# Designing a minibinder against a DUF3828 protein

The target is a DUF3828 domain-containing protein from Idiomarinaceae.

Target sequence: MGHKTSQENQSKMHAALSFYYAIYREGDINKAKSFTTDRLAKLLTHYGSASAIQRYVLNRYFDSVEIEIDPTSFTQYLNRENEQRVTLVFQGTYNGEQVKDRRDIVLVREKEGWLVDQILDPRYRP

Starting binder: SPISPPLMEYIRRQVAKYQIAKKNSPDGKLTKEQREMLRIFLEILEDNGVSEDLRKKIRELLQ

Backbone model:
């Protein structure tokens, strides 16, 4: 894996983690938008606050949370040069209880780096 | 460090988690997916020229 691939993975992980921590830890929608494409930024602007996004887009609150990138996100062959699906695992608390959740996002490559473009619906249950 | 603080904190946390996972595994081995993630972390740290102690820990985990 070369210099460019390392920079790409750094950009992807930075965008994914920073986007969700802006929403869940900082409550800062403008910071969250800085890690998104214009399309997703319009959606965030429509809801207007991190709290509204947590309620209406994510349907998940945390009082505290740690976020992991599922290791499977980067082990598959990348035949799509400009698009990366990432699975995020959330481990946290809400109202004194442990909460675990999973959410997929799609990152897309733009000129300045990788950005969050879509928040996918929760995976269906078997 | 040229790596963002949130990403650097994440890498440190995951390496510590994988040290525990390797110690507790039945055969002393990490999964293929965990090892690939560690290779990605190592490459990021090496490319940025930072965290020699953490890089050493990652190399030990990959042995």
């Amino acid at each position: 894996m070369g210099h460019k691939t390392s920079q790409e993975n750094q950009s992807k992980m930075h965008a994914a983690l920073s986007f969700y921590y802006a929403i869940y830890r900082e409550g800062d929608i403008n910071k969250a938008k800085s890690f998104t494409t214009d399309r997703l930024a319009k959606l965030l602007t429509h809801y207007g606050s991190a709290s509204a996004i947590q309620r209406y887009v994510l349907n998940r609150y945390f009082d505290s949370v740690e976020i992991e990138i599922d290791p499977t996100s980067f082990t598959q062959y990348l035949n799509r040069e400009n698009e990366q699906r990432v699975t995020l695992v959330f481990q946290g608390t809400y109202n004194g209880e442990q909460v675990k959740d999973r959410r997929d996002i799609v990152l897309v490559r733009e000129k300045e780096g990788w950005l969050v473009d879509q928040i996918l619906d929760p995976r269906y249950r078997p | 460090s040229p790596i963002s603080p949130p990403l650097m904190e994440y890498i440190r946390r995951q390496v510590a988690k994988y040290q525990i996972a390797k110690k507790n595994s039945p055969d002393g081995k990490l999964t293929k997916e965990q090892r690939e993630m560690l290779r990605i972390f190592l490459e990021i740290l090496e490319d940025n020229g930072v965290s020699e102690d953490l890089r050493k820990k990652i190399r030990e985990l990959l042995q």

All structures and binding outcomes here are computational predictions, and none has been measured.

## Trial 1: P6I

P6, in the binder's first helix, makes no consistent contact with the target. With P6I in place, the binder is predicted to outbind the starting design. The isoleucine rests against target S18 and Y21, probably burying surface that proline could not reach. This variant becomes the working design.

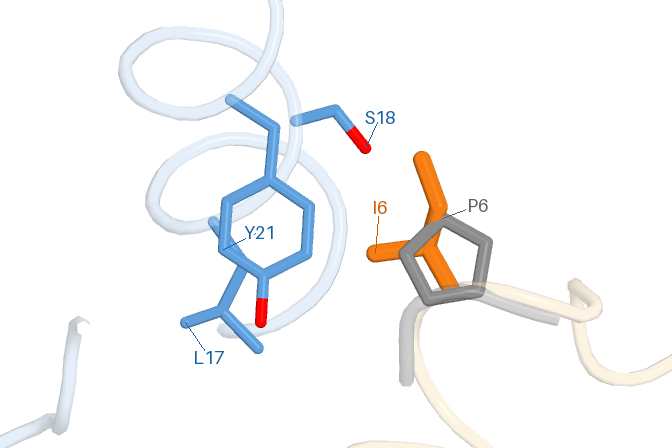
P6I beside target L17, S18 and Y21, with the old side chain gray, the new one orange and target residues blue. The close-ups each come from a single predicted structure, whose polar contacts are dashed; only those that persist from model to model count as bonds in the text.

## Trial 2: L7I/R13S/F41S

Binder L7 touches target Q10 and M13, and binder F41 also meets that methionine. Binder R13 pairs with target E66 and hydrogen-bonds to Y21, near the like-charged R25. When L7I/R13S/F41S is modeled, the complex is destabilized. I7 lies against target M13 and H14, while neither serine keeps a contact. Losing the salt bridge and the aromatic packing may both matter. The set is dropped.

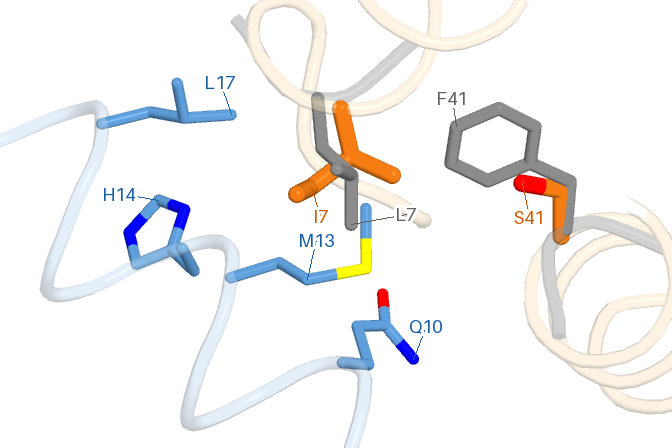
L7I and F41S with target Q10, M13, H14 and L17.

## Trial 3: N48A

N48, in the binder's second helix, hydrogen-bonds to target Q10. For N48A, the prediction is that binding holds. Alanine gives up the bond, which suggests that it contributes little, although a new contact between binder M37 and target I69 may compensate. The working design keeps N48.

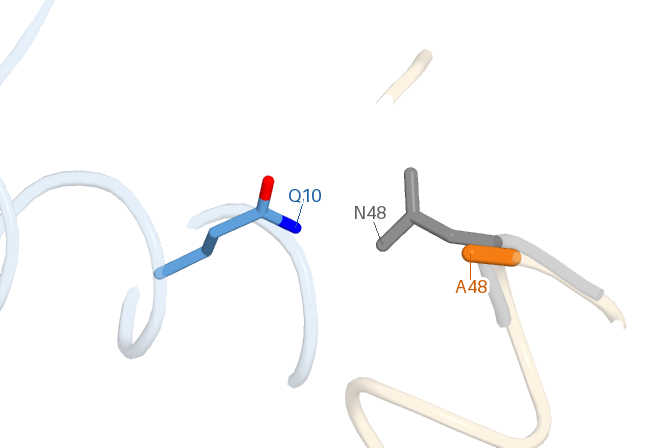
N48A beside target Q10.

## Trial 4: K17V/I40L/E43L

Binder K17 forms a salt bridge with target E68, I40 touches target N9 and F74, and E43 meets target M1 and has a backbone hydrogen bond with target S6. If K17V/I40L/E43L is introduced, binding is expected to weaken greatly. L40 adds target M13 to its contacts, but the salt bridge and backbone bond disappear. The extra nonpolar contact apparently cannot repay these losses, and the set is rejected.

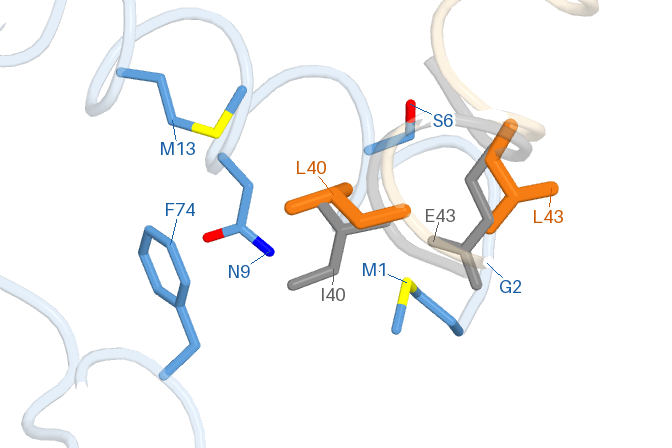
I40L and E43L with target M1, S6, N9, M13 and F74.

## Trial 5: I6V/Y10D/Q14Y/M37F

Binder Y10 lies against target M13, L17 and E68 and hydrogen-bonds to the backbone of I69. Binder I6 touches target S18 and Y21, Q14 grazes target E68, and M37 meets target P71 and F74. With I6V/Y10D/Q14Y/M37F in place, the binder is predicted to fall far short of the working design. No reliable bound arrangement emerges, and the set is discarded. Replacing an aromatic ring with a charge beside nonpolar residues is a plausible cause, though not an isolated one.

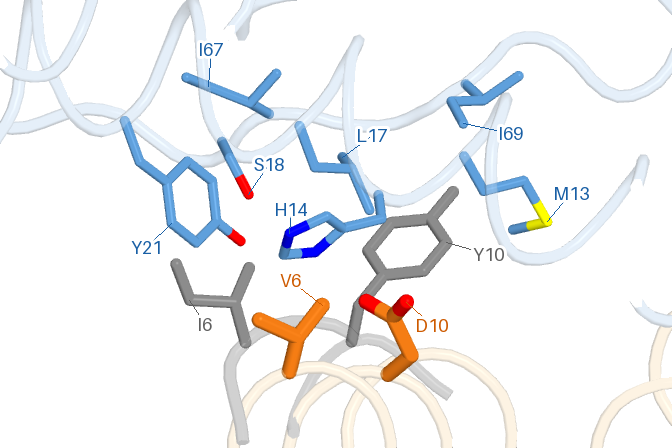
Y10D and I6V laid onto the earlier design's pose, near target M13, L17, Y21 and I69.

## Trial 6: D47N

Binder D47 touches target H3 and S6, hydrogen-bonding to the histidine. When D47N is modeled, the complex is essentially unaffected. Asparagine keeps both neighbors without the bond, so the negative charge seems dispensable. The working design is unchanged.

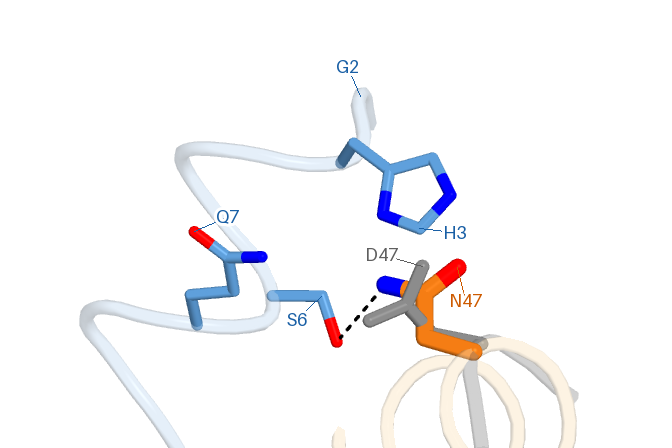
D47N with target G2, H3, S6 and Q7.

## Trial 7: Q14R/E33K/E36M/D47N

Binder Q14 only brushes target E68. In the second helix, E33 touches target P71, T72 and T75, E36 touches target T75, and D47 meets target H3 and S6. For Q14R/E33K/E36M/D47N, predicted binding improves.

R14 forms a salt bridge with target E68 as binder K17 loses its own, and K33 pairs with target D70. M36 spreads over target P71, T72 and T75, while N47 keeps the aspartate's contacts. D47N alone was neutral, so the gain probably comes from matching the acidic patch, covering the neighboring helix, or both. All four mutations enter the working design.

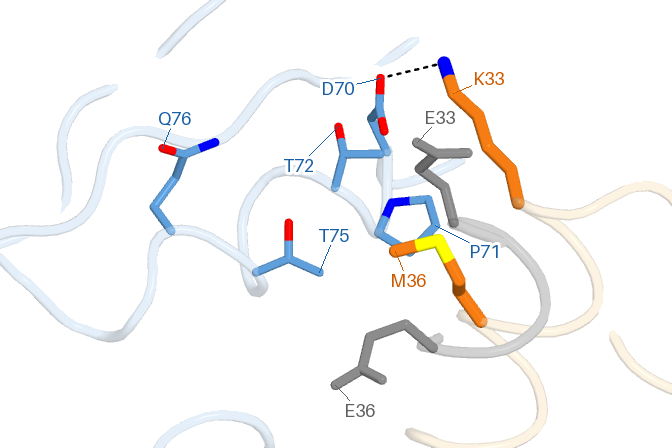
E33K and E36M with target D70, P71, T72 and T75.

## Trial 8: S4T/L7Q/K33R/M37Y

Binder S4 hydrogen-bonds to target H14, L7 touches target Q10 and M13, K33 pairs with target D70, and M37 contacts target M13 and P71. If S4T/L7Q/K33R/M37Y is introduced, binding is predicted to weaken sharply. The binder cannot be placed with confidence, so contacts offer no explanation. A polar group at position 7 or a rigid ring at 37 might suit the nonpolar surface poorly. None of the set is kept.

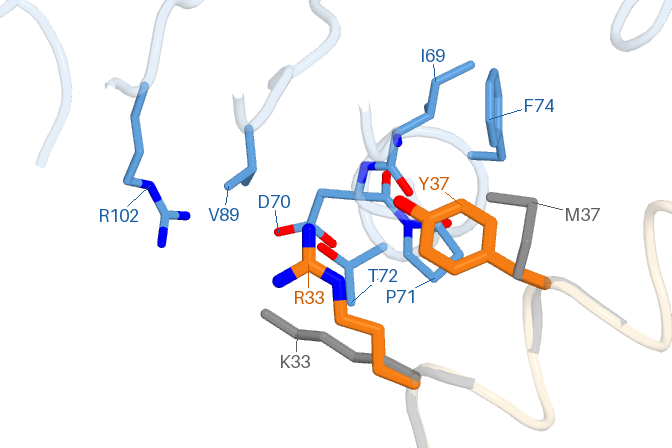
M37Y and K33R laid onto the earlier design's pose, near target I69, D70, P71 and F74.

## Trial 9: Y10M/R13I/M36Y/I40S

Binder Y10 nestles among target M13, L17, I67 and I69, hydrogen-bonding to the isoleucines' backbone. Binder R13 pairs with target E66, M36 covers target P71, T72 and T75, and I40 meets target F74. With Y10M/R13I/M36Y/I40S in place, the modeled binder badly underperforms the working design and has no dependable docking position. Methionine lacks tyrosine's hydroxyl and isoleucine lacks arginine's charge, but any of the mutations could contribute. All are dropped.

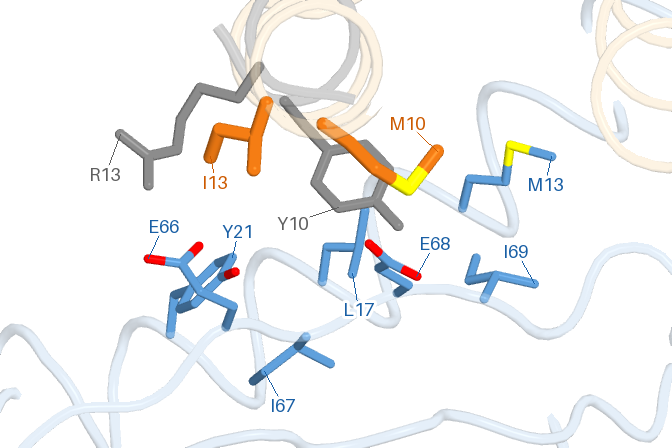
Y10M and R13I with target M13, L17, E66, I67 and I69.

## Trial 10: S4A/K17E/N47Y

Binder S4 hydrogen-bonds to target H14, K17 skims target E66, and N47 contacts target H3 and S6. When S4A/K17E/N47Y is modeled, the complex is about as stable as before. A4 touches target H14 without bonding, E17 makes no lasting contact, and Y47 hydrogen-bonds to target Q7 in place of H3. Backbone bonds to target S6 are also lost, so gains and losses may cancel. The working design stands.

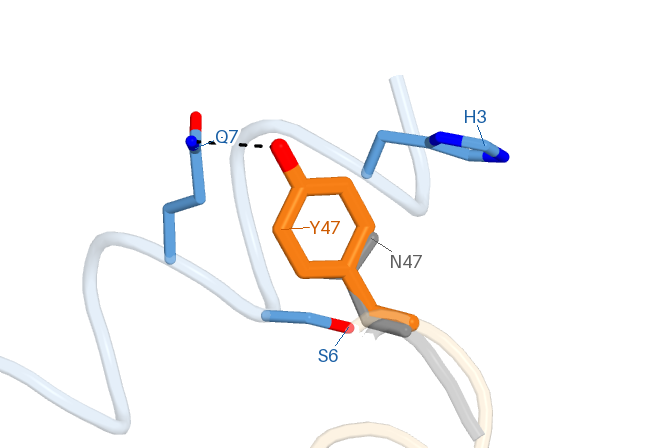
N47Y with target H3, S6 and Q7.

## Trial 11: V15I

V15, in the binder's first helix, has no regular partner on the target. For V15I, computed binding holds. Isoleucine also stays out of contact, which likely explains the result, and the mutation is not adopted here.

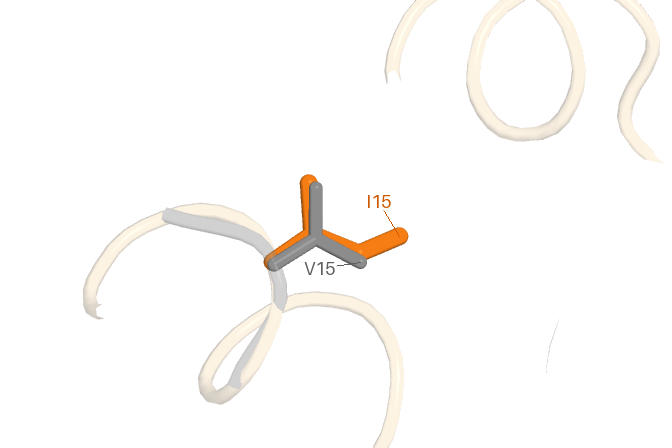
V15I, with no target residue near enough to draw.

## Trial 12: R13Q/I44K/N47Q

Binder R13 pairs with target E66, I44 touches target Q10 and has a backbone bond with target S6, and N47 meets target H3 and S6. If R13Q/I44K/N47Q is introduced, binding is expected to weaken severely. No trustworthy complex is obtained. Removing a salt bridge or forcing a charge into a packed position could be responsible, and the set is rejected.

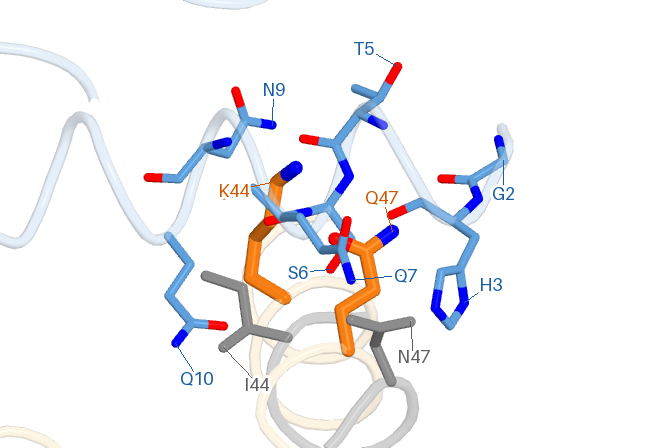
I44K and N47Q laid onto the earlier design's pose, near target H3, S6, N9 and Q10.

## Trial 13: N24K

Binder N24 lies in the first helix, outside the interface. With N24K in place, the binder is predicted to match the working design. The lysine finds no target partner, so its charge presumably adds little. N24 stays.

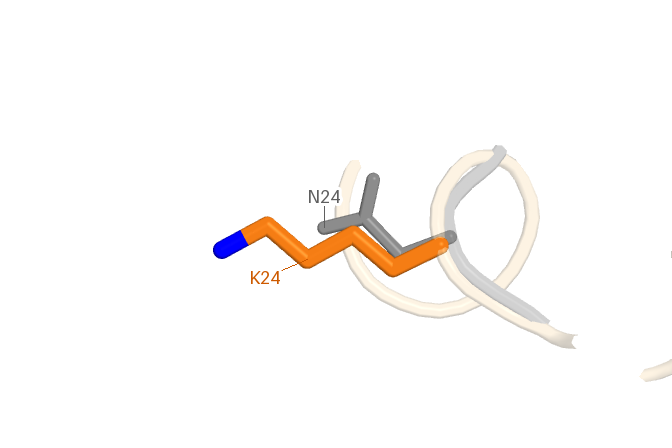
N24K, with no target residue in drawing range.

## Trial 14: I6F/R14Y/K33A/M37D

Binder I6 touches target Y21, R14 and K33 pair with target E68 and D70 respectively, and M37 contacts target M13 and P71. For I6F/R14Y/K33A/M37D, predicted binding worsens greatly. The bound geometry is uncertain, but removing positive charges and adding a negative one probably suits this acidic region poorly. The set is discarded.

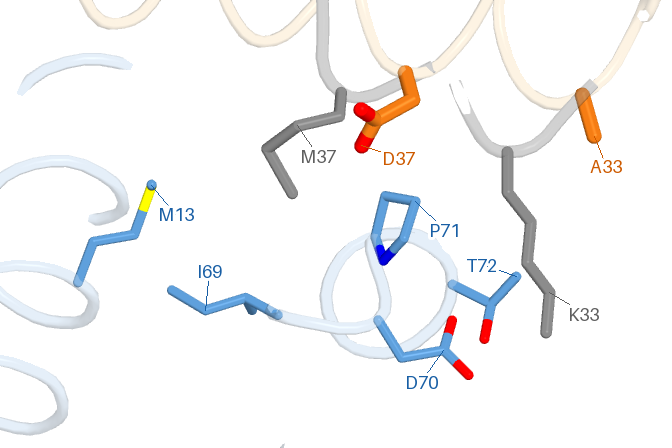
M37D and K33A laid onto the earlier design's pose, near target M13, I69, D70 and P71.

## Trial 15: D27K

D27 sits in the loop between the binder's helices and does not engage the target. If D27K is introduced, binding is expected to stay about the same. K27 makes no contact either, suggesting that positive charge needs an acidic partner within reach to help. D27 is retained.

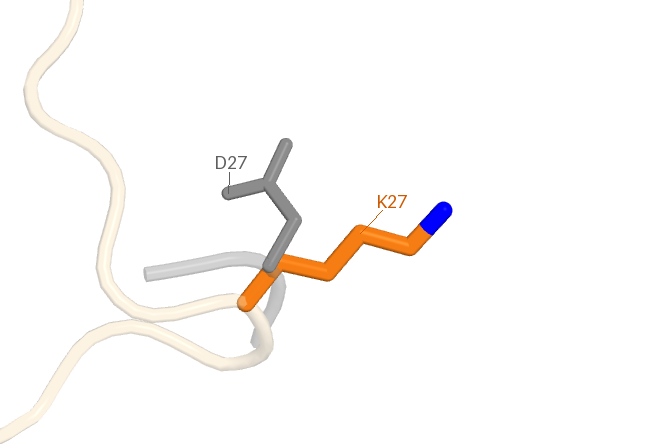
D27K, with no target residue close enough to show.

## Trial 16: M37F/I44R/N47S

Binder M37 meets target M13 and P71, I44 meets target S6 and Q10, and N47 meets target H3 and S6. When M37F/I44R/N47S is modeled, the complex is strongly destabilized, leaving no credible placement to inspect. As in trials 8 and 12, a ring at 37 or a charge at 44 is suspect, though neither is tested alone. The working design is unchanged.

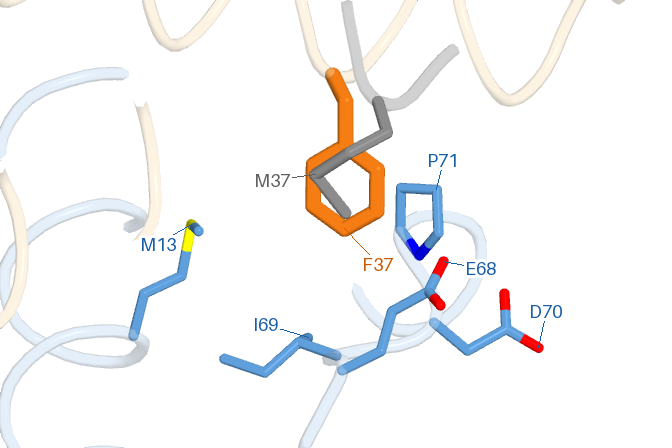
M37F with target M13, I69 and P71.

## Trial 17: V15I/K17V/F41L

Binder V15 is out of contact, K17 only grazes target E66, and F41 rests on target M13. For V15I/K17V/F41L, computed binding improves, and all three mutations join the working design.

The new side chains keep much the same contacts, so these do not explain the gain. Elsewhere, binder E9 gains a salt bridge with target R25, R14 gains one with target E66, and S4 settles against target H14, while Y10 leaves target I67. Smaller residues at 17 and 41 may let the binder seat differently. K17V also appeared in trial 4, but there it removed a bridge to target E68 that R14 now supplies.

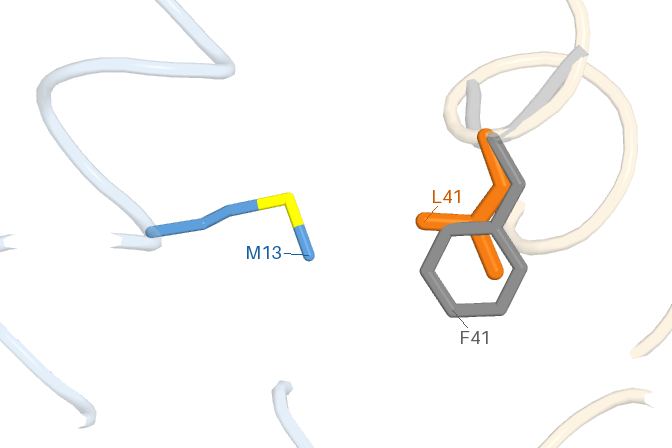
F41L beside target M13.

## Trial 18: E9Y/M37F/N47Y

Binder E9 pairs with target R25, M37 touches target M13, I69 and P71, and N47 touches target H3 and S6. If E9Y/M37F/N47Y is introduced, binding is predicted to weaken greatly. Y9 trades the salt bridge for hydrogen bonds to target R25 and E66, and binder R14 loses its bridge to that glutamate. F37 keeps only target P71. Y47 makes the contacts it made in the neutral trial 10, so the other mutations are likelier causes. The set is dropped.

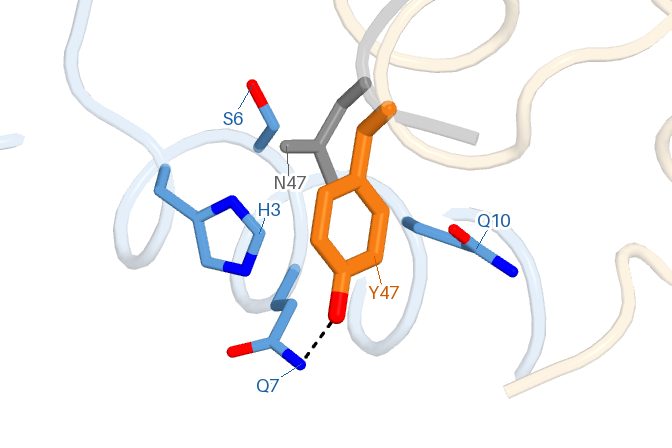
N47Y with target H3, S6, Q7 and Q10.

## Trial 19: K33H/L41Y/I44L/N47L

Binder K33 pairs with target D70 and touches P71 and T72. Binder L41 meets target M13, I44 meets target S6 and Q10, and N47 meets target H3 and S6. With K33H/L41Y/I44L/N47L in place, the binder is predicted to lag far behind the working design. Y41 still touches target M13 and the new leucines broaden their contacts, but H33 retains only target P71. Salt bridges to target D70 and R25 vanish, perhaps outweighing the added packing. The set is rejected.

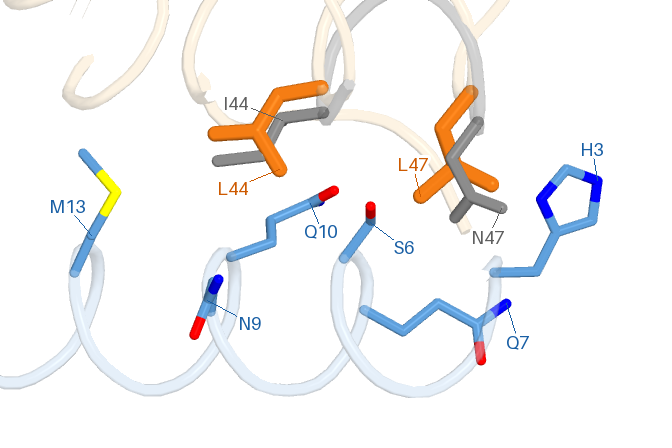
N47L and I44L with target H3, S6, Q7, Q10 and M13.

## The final design and what the target favors

The best design comes from trial 17. It carries P6I/Q14R/V15I/K17V/E33K/E36M/F41L/D47N and is predicted to bind far better than the starting binder.

Final sequence: SPISPILMEYIRRRIAVYQIAKKNSPDGKLTKKQRMMLRILLEILENNGVSEDLRKKIRELLQ

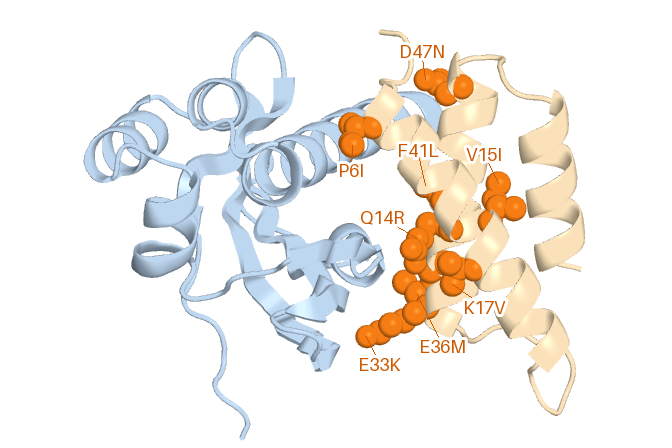
The whole final complex, with the target pale blue, the binder pale orange and side chains that differ from the start as orange spheres.

The predictions favor a nonpolar center. Binder Y10 lies on target M13 and L17 and hydrogen-bonds to the backbone of target I69. Around it, binder L7, M37, I40, L41 and I44 cover target Q10, M13, I69, P71 and F74. Binder M36 extends this surface to target T72, and I6, the only improvement isolated by a single mutation, extends it to target Y21.

They also favor complementary charges: arginines at binder positions 13 and 14 for target E66 and E68, lysine at 33 for target D70, and glutamate at 9 for target R25. The single mutations at binder positions 15, 24, 27, 47 and 48 make little predicted difference.

The changes to avoid are replacing binder Y10, breaking those salt bridges, putting an aromatic ring at 37, and placing polar or charged side chains in the nonpolar center. Each was modeled only alongside other mutations, so its individual cost remains an inference.